Interviewer: How does a nanobody grip a helical surface where greasy leucines lie among charged glutamates and arginines? That is the problem posed by this site on a DUF465 domain-containing protein from Acidobacteriota.

The target sequence is: MPDAQDLKEQLLRTDAEYRELYNLHHELDEQIRSMSTNPHLSEGEQLEEIRLKKRKLQLKDRMEDIVRRFAAPPPSGPAQDMAHA

The starting nanobody is: QVQLQESGGGLVQAGGSLRLSCTTSGFTSSLNVMSWFRQAPGEEREFVGAIRRSGGRTDYADSVKGRFTISRDNAKNTFYLQMNSLKTEDTAVYYCAAWIVVLGPPSDLDGVDYWGQGTQVTVSS

Structure prediction before any mutation:
């Protein structure tokens, strides 16, 4: 893969969906960190932390899918299809 | 702890109008999508419409397009469902719902992160 950090920075400048997901991912990350450092979370707060972690992972997976599609080079060289099969 | 509280339900004559409110509290991150669902007796809960935080885009079920309007007041953390030209078929419990993120269709009940307790709307002929 090309340098993923450079691709992410380009997407932040050029892709509104990616920026929205990035910002939401960071909002969730900050909230989870705050909850993880609190030893006195109620049972409801503990369930909320689990929900937020699940959504953060889903956001990360979606963001990585976007990076992969953006980074995928077109086929190159002499064959562009099943001709060499 | 996130809480959603609906209000504004009641009895209204067919052809009339009613506005529902949903007030949010307890969540420090911005919620991404707010929506309304409804459930008539003996039926599955069904999508009515949604409004996205970013851009304010709205989506509506075909059965309510042109009659219902969703709006928001971010300063009050409140979302509204304006229901006009009400029909007896609109009789249902109406639920406010929220997603942290929408990665599938907004009609997907499994994607909802938070539900309100519901408010009854009864449309009489």
């Amino acid at each position: 893969m090309p340098d993923a950090q450079d691709l992410k920075e380009q997407l932040l400048r050029t892709d509104a969906e990616y920026r929205e997901l990035y910002n939401l991912h960071h909002e969730l990350d900050e909230q989870i960190r705050s909850m993880s450092t609190n030893p006195h979370l109620s049972e409801g707060e503990q369930l909320e932390e689990i929900r937020l972690k699940k959504r953060k992972l889903q956001l990360k997976d979606r963001m990585e899918d976007i990076v992969r599609r953006f980074a995928a080079p077109p086929p190159s060289g002499p064959a562009q299809d099943m001709a060499h099969a | 702890q996130v809480q959603l509280q609906e209000s504004g339900g009641g009895l209204v004559q067919a052809g009339g109008s009613l506005r529902l409110s949903c007030t949010t509290s307890g969540f420090t991150s911005s919620l991404n999508v707010m929506s309304w669902f409804r459930q008539a007796p003996g039926e599955e809960r069904e999508f009515v419409g949604a409004i996205r935080r970013s851009g304010g885009r709205t989506d509506y079920a075909d059965s309510v397009k042109g009659r219902f309007t969703i709006s928001r007041d971010n300063a009050k953390n409140t979302f509204y469902l304006q229901m006009n030209s009400l029909k007896t078929e609109d009789t249902a419990v109406y639920y406010c719902a929220a997603w942290i993120v929408v990665l599938g269709p907004p009609s997907d009940l499994d994607g909802v992160d938070y539900w309100g307790q519901g408010t009854q709307v009864t449309v009489s002929s």

Designer: It has to suit both kinds of chemistry at once. Every structure and binding effect discussed here is computed, not measured. Numbering runs sequentially along each chain rather than by an antibody scheme.

Interviewer: What does the opening round, S29F/L109A, do?

Designer: The starting nanobody has no reliable pose, so its Ser29 in CDR1 and Leu109 in CDR3 have no assignable contacts. The pair is predicted to strengthen binding greatly and gives us the incumbent. Phe29 rests on the target's Leu24, Leu28 and Leu52, while Ala109 makes no lasting contact. Covering that leucine patch probably anchors the binder, though neither mutation is tested alone.

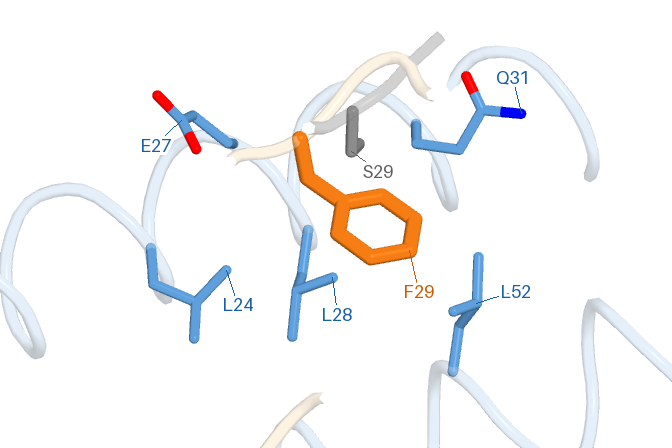
S29F near target Leu24, Leu28 and Leu52, with the old side chain gray, the new one orange and target residues blue. Here and below, any dashes link polar atoms that lie close in one sampled model; the text goes by what most predictions agree on, which may be fewer bonds.

Interviewer: And T28Y/I100E/L103Q?

Designer: The binder's Thr28 hydrogen-bonds to target Gln31. In CDR3, Ile100 lies against target Leu28, Arg51 and Arg55, and Leu103 against target Gln58. The modelled interaction gets much weaker, with no dependable pose. Burying a charge beside a leucine is one plausible cost.

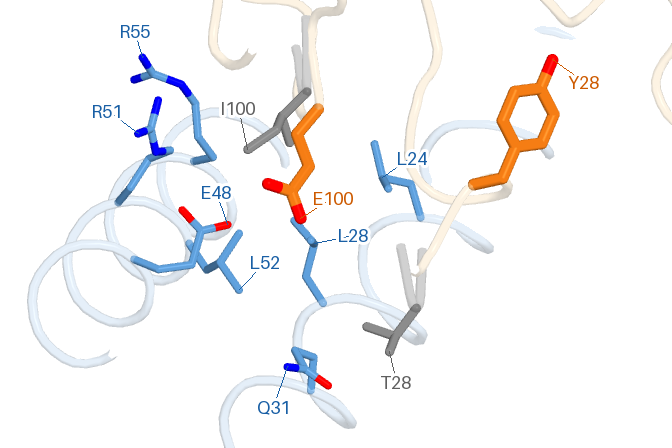
I100E and T28Y, laid onto the incumbent's pose, near target Leu28, Gln31 and Arg55.

Interviewer: What about S30H/L103T?

Designer: Ser30 in CDR1 hydrogen-bonds to target Glu27 through both backbone and side chain, and Leu103 meets target Gln58. These mutations are predicted to impair binding. His30 keeps the backbone bond but loses the other, Thr103 only grazes Gln58, and binder Ser54 loses its bond to target Glu20. Any of these losses could contribute.

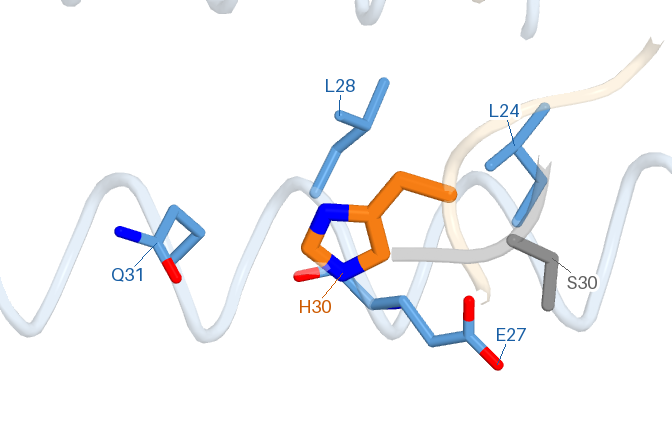
S30H beside target Glu27 and Gln31.

Interviewer: How does S30M/D113S/Y114L fare?

Designer: Besides Ser30, this changes two CDR3 residues. Asp113 forms a salt bridge with target Arg55 and a backbone hydrogen bond with Arg51, while Tyr114 bonds to target Glu48 and leans on Arg51. Predicted binding weakens sharply, and the placement becomes uncertain. Removing several matched polar groups together is the likely cause.

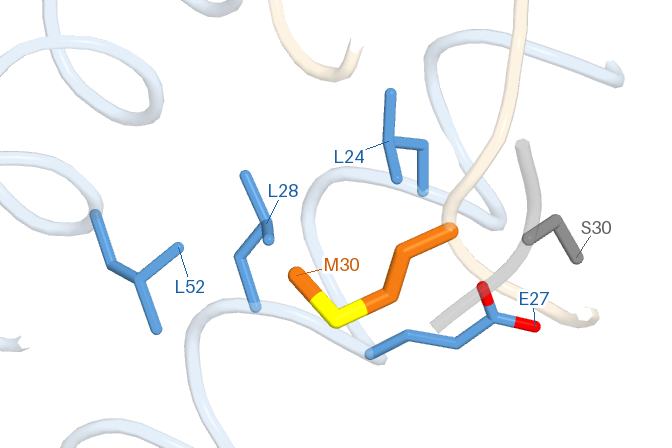
S30M, laid onto the incumbent's pose, near target Leu24 and Glu27.

Interviewer: What happens with I100L/Y114F?

Designer: Ile100 sits against the target's Leu28 and arginines, and Tyr114 bonds to its Glu48. The modelled interaction gets far weaker, leaving no trustworthy pose. Leucine moves a branch point and phenylalanine drops a hydroxyl, so exact shape, that hydrogen bond or both appear to matter.

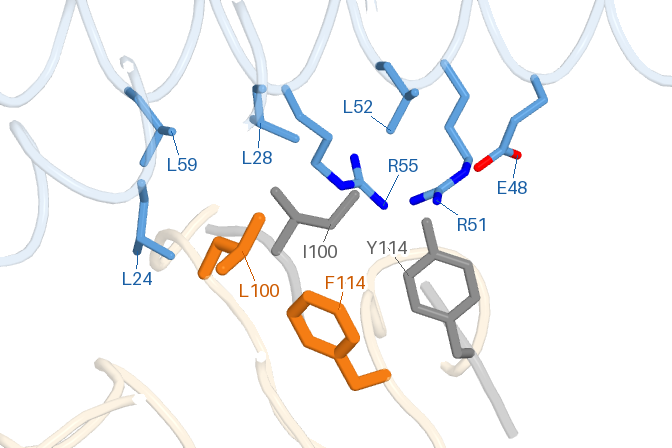
I100L and Y114F among target Leu28, Glu48, Arg51 and Arg55.

Interviewer: And N32Q/R53K?

Designer: Asn32 in CDR1 brushes target Glu20 and Leu24, and Arg53 in CDR2 brushes Glu20. Predicted binding is essentially unchanged, so the incumbent stays. Gln32 skims target Glu20 and Leu21, and Lys53 skims Glu20, apparently trading one set of marginal contacts for another.

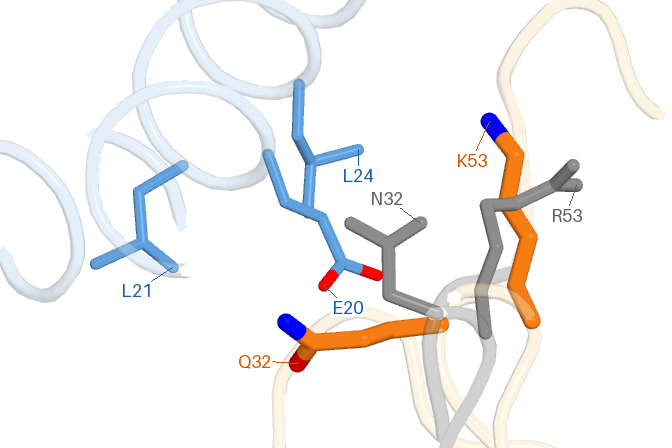
N32Q and R53K near target Glu20, Leu21 and Leu24.

Interviewer: What comes of I100E/V101D?

Designer: Ile100 covers target Leu28, and its neighbour Val101 covers target Leu59. The pair is predicted to weaken binding severely, and no clear pose emerges. Despite the nearby arginines, this stretch seems to need nonpolar contact, since carboxylates are costly to strip of water.

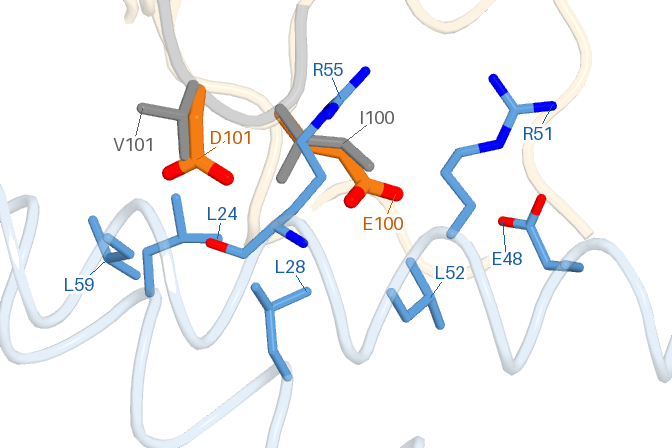
V101D and I100E, laid onto the incumbent's pose, near target Leu28, Arg55 and Leu59.

Interviewer: And S54N/I100Q?

Designer: Ser54 in CDR2 has a backbone hydrogen bond with target Glu20, and Ile100 contacts target Leu28, Arg51 and Arg55. The modelled interaction becomes much weaker, without a settled pose. Even a neutral polar group may suit position 100 poorly, though Asn54 could share the blame.

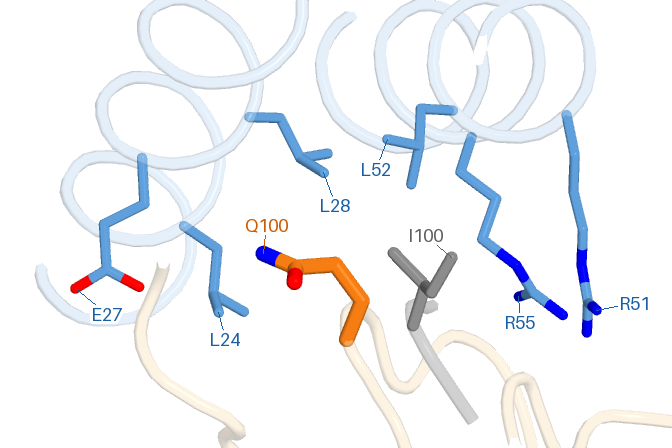
I100Q near target Leu28, Arg51 and Arg55.

Interviewer: What does S54G/W99F do?

Designer: Ser54 touches target Glu20, whereas Trp99 in CDR3 has no stable target partner. This round is predicted to impair binding. Neither new residue holds a contact. Glycine may loosen CDR2, but an indirect effect of Phe99 cannot be excluded.

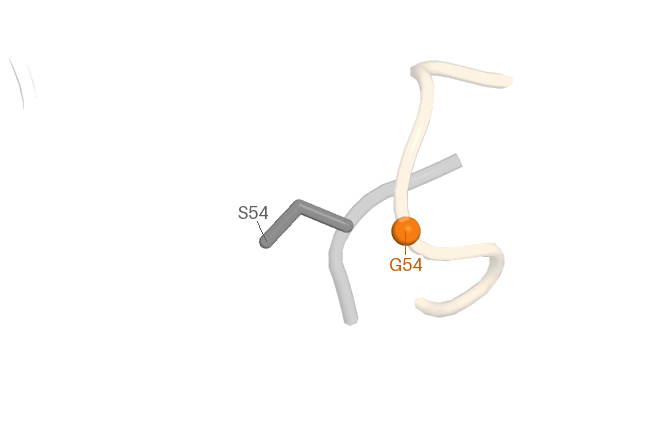
S54G, with the old binder laid onto the new pose and no target residue close enough to draw.

Interviewer: How about N32Q/G55N?

Designer: Asn32 only brushes target Glu20 and Leu24, and Gly55 in CDR2 has no lasting contact. The modelled interaction gets stronger, and both mutations enter the incumbent. Gln32 settles against Glu20, which gains a salt bridge from binder Arg52 but loses its bond with Ser54. Phe29 shifts from target Leu24 to Glu27 and Gln31. The rearrangement may explain the gain, but N32Q made no difference alongside R53K, so it cannot take sole credit.

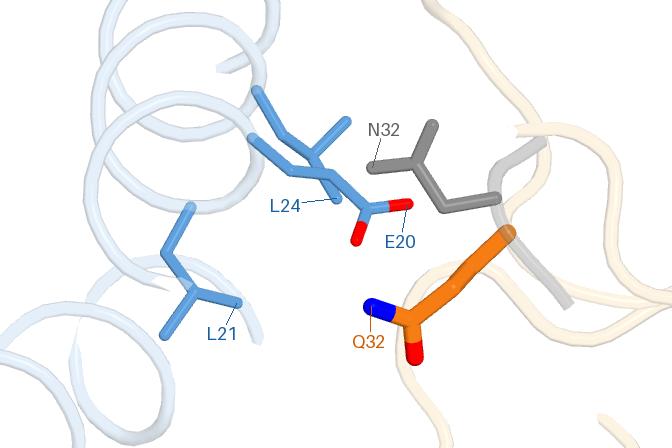
N32Q beside target Glu20, Leu21 and Leu24.

Interviewer: And S30G/Y114H?

Designer: Ser30 and Tyr114 bond to the target's Glu27 and Glu48, respectively. The change is predicted to weaken binding greatly, and the pose is no longer defined. Both hydroxyls disappear, which suggests that donors to these glutamates matter.

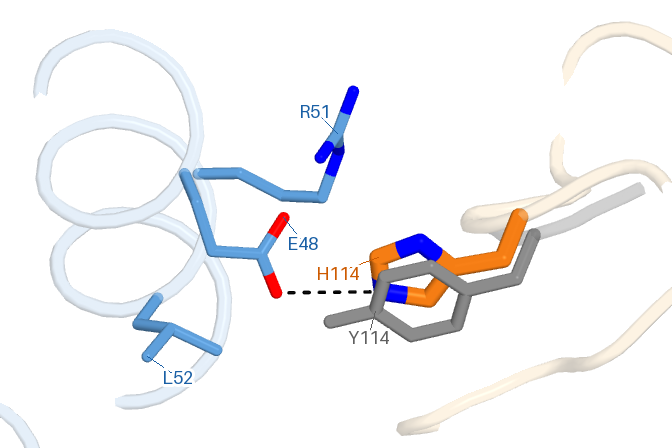
Y114H near target Glu48, Arg51 and Leu52.

Interviewer: What about F29Y/W99F/D110R?

Designer: Phe29 lies against target Glu27, Leu28, Gln31 and Leu52, while Trp99 and Asp110 in CDR3 have no steady partners there. The trio is predicted to improve binding and is carried forward. Tyr29 keeps the ring's contacts and adds a hydrogen bond to target Glu48, a plausible source of the gain. Phe99 and Arg110 make no lasting contact, though they could act indirectly.

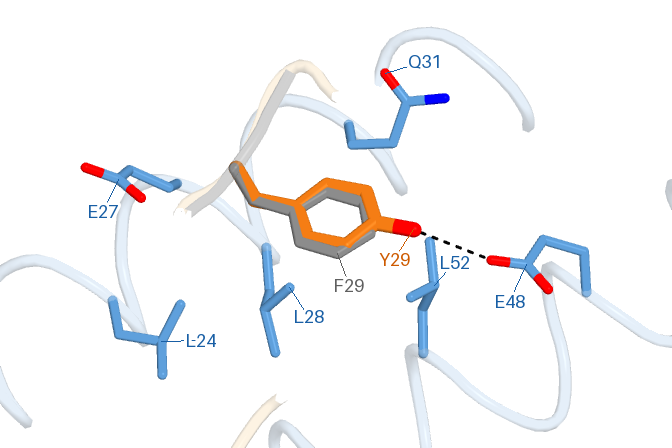
F29Y among target Leu28, Gln31, Glu48 and Leu52.

Interviewer: How does Y29I/S30R/I100T turn out?

Designer: Tyr29 spans target Leu28 to Glu48, Ser30 holds target Glu27, and Ile100 now rests on target Leu24, Leu28 and Arg55. The modelled interaction gets far weaker, with no credible pose. Disturbing both residues over the leucine patch probably outweighs anything arginine could offer Glu27.

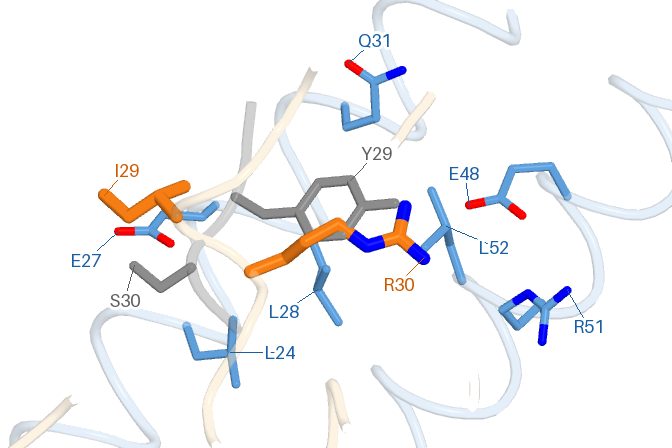
Y29I and S30R, laid onto the incumbent's pose, near target Glu27, Leu28 and Glu48.

Interviewer: And Y29K/Q32N?

Designer: Tyr29 covers target Leu28 and Leu52, and Gln32 now hydrogen-bonds to target Glu20. Predicted binding is heavily impaired, and the nanobody cannot be placed reliably. Earlier designs held a pose with Asn32, so suspicion falls on replacing the ring with a charged chain.

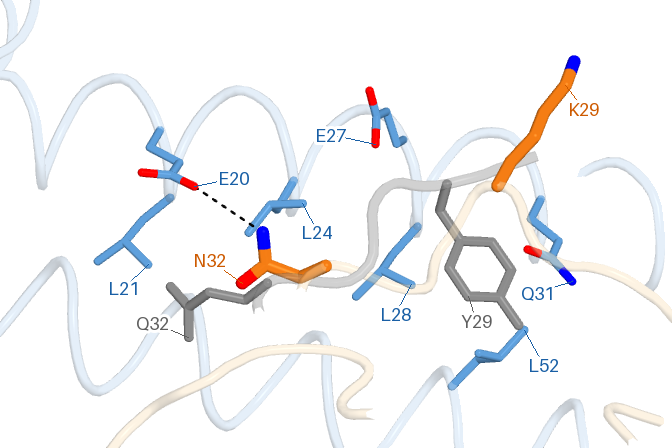
Y29K and Q32N near target Glu20, Leu28 and Leu52.

Interviewer: What follows from Q32K/L103E?

Designer: Gln32 bonds to target Glu20, and Leu103 leans on target Gln58. Together they are predicted to weaken binding drastically. No firm pose remains to explain why. Lysine near target Glu20 and glutamate near target Arg62 look complementary, but nearby opposite charges do not guarantee useful salt bridges.

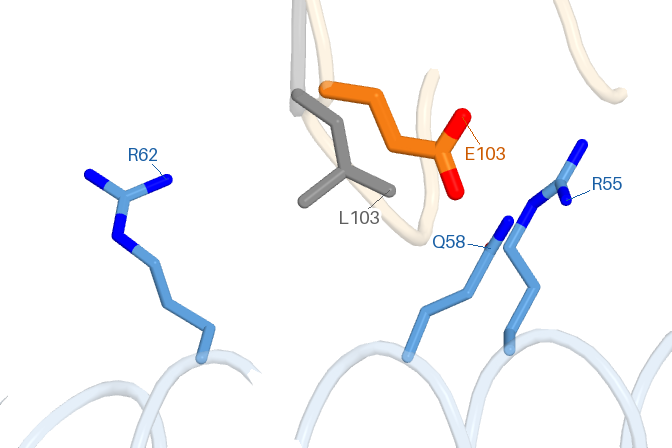
L103E, laid onto the incumbent's pose, near target Arg55, Gln58 and Arg62.

Interviewer: And Y29F/L103G?

Designer: Tyr29 bonds to target Glu48, and Leu103 contacts target Gln58. The modelled interaction gets much weaker and loses its defined pose. Phe29 served in earlier incumbents, so removing the leucine side chain seems the larger problem, perhaps compounded by the missing hydroxyl.

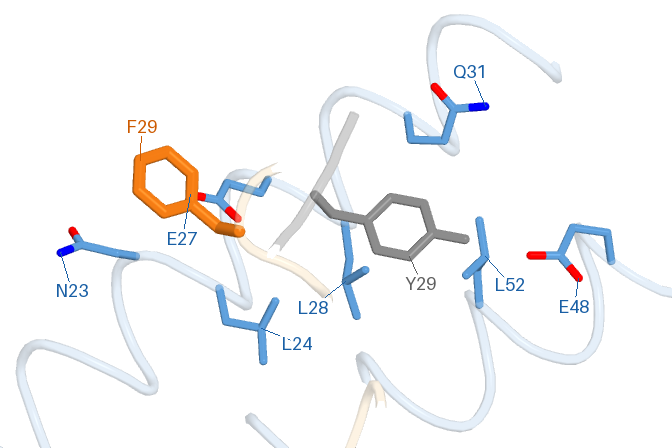
Y29F, laid onto the incumbent's pose, near target Leu28, Glu48 and Leu52.

Interviewer: What does Q32N/S54G do?

Designer: Gln32 both bonds to and presses against target Glu20, which Ser54 now hardly reaches. The pair is predicted to impair binding. Asn32 keeps a hydrogen bond and Gly54 gains a backbone bond to Glu20. Lost glutamine packing or a floppier loop may be responsible, but the contacts do not settle it.

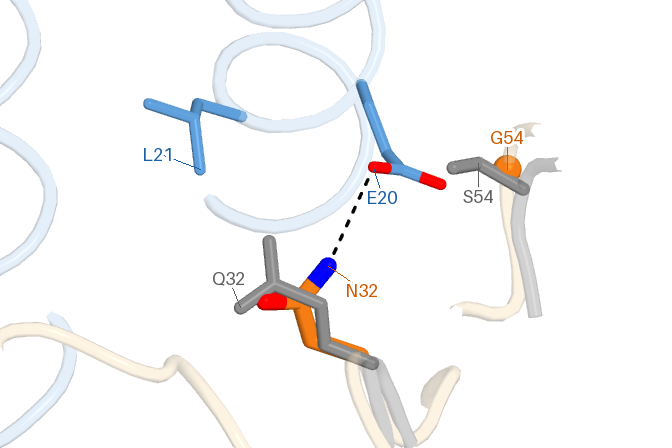
Q32N and S54G near target Glu20 and Leu21.

Interviewer: How about L103R/D113G?

Designer: Leu103 meets target Gln58, and Asp113 now forms salt bridges with target Arg51 and Arg55. Predicted binding weakens greatly, with no reliable placement. Removing an acid and adding a base probably suits this arginine-rich helix badly.

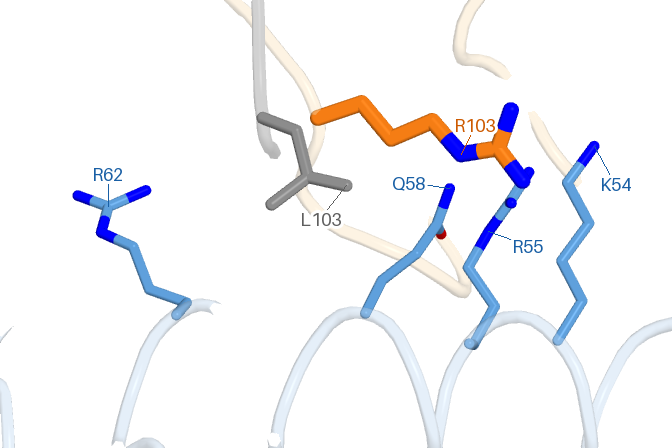
L103R, laid onto the incumbent's pose, near target Lys54, Arg55, Gln58 and Arg62.

Interviewer: And R52G/I100F?

Designer: The binder's Arg52 pairs with target Glu20, and Ile100 fits against target Leu24, Leu28 and Arg55. The modelled interaction becomes far weaker, and the pose is unresolved. Glycine cannot make the salt bridge, and phenylalanine may be too bulky despite being nonpolar.

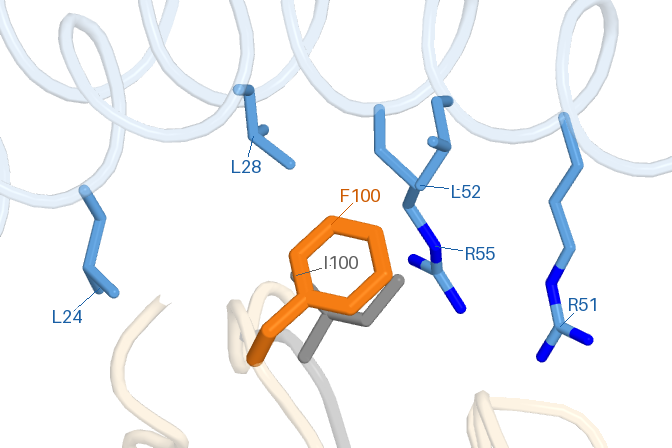
I100F among target Leu24, Leu28 and Arg55.

Interviewer: Which design comes out best overall?

Designer: The one carrying S29Y/N32Q/G55N/W99F/L109A/D110R. It has a confidently modelled interface and is predicted to bind far more strongly than the start.

Its sequence is: QVQLQESGGGLVQAGGSLRLSCTTSGFTYSLQVMSWFRQAPGEEREFVGAIRRSNGRTDYADSVKGRFTISRDNAKNTFYLQMNSLKTEDTAVYYCAAFIVVLGPPSDARGVDYWGQGTQVTVSS

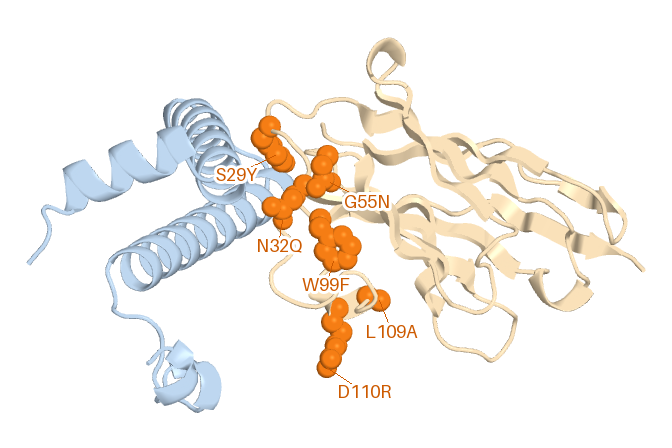
The final complex, with the target pale blue, the binder pale orange and side chains that differ from the start as orange spheres.

Interviewer: So what does this target want from a binder?

Designer: The predictions favor a fitted nonpolar centre: an aromatic ring at binder position 29, preferably tyrosine to reach target Glu48, and isoleucine at 100 over the leucine patch. Val101 and Leu103 extend that cover to target Leu59 and Gln58.

Around it they favor matched polar partners: Thr28 for target Gln31, Ser30 for target Glu27, Gln32 and Arg52 for target Glu20, Tyr114 for target Glu48, and Asp113 for target Arg51 and Arg55.

They disfavor charges at 29, 100, 101 or 103, reshaping Ile100, glycine at 54, and removing the hydroxyls at 30 and 114 or the acid at 113. Because the mutations always come in groups, each single-position preference remains an inference.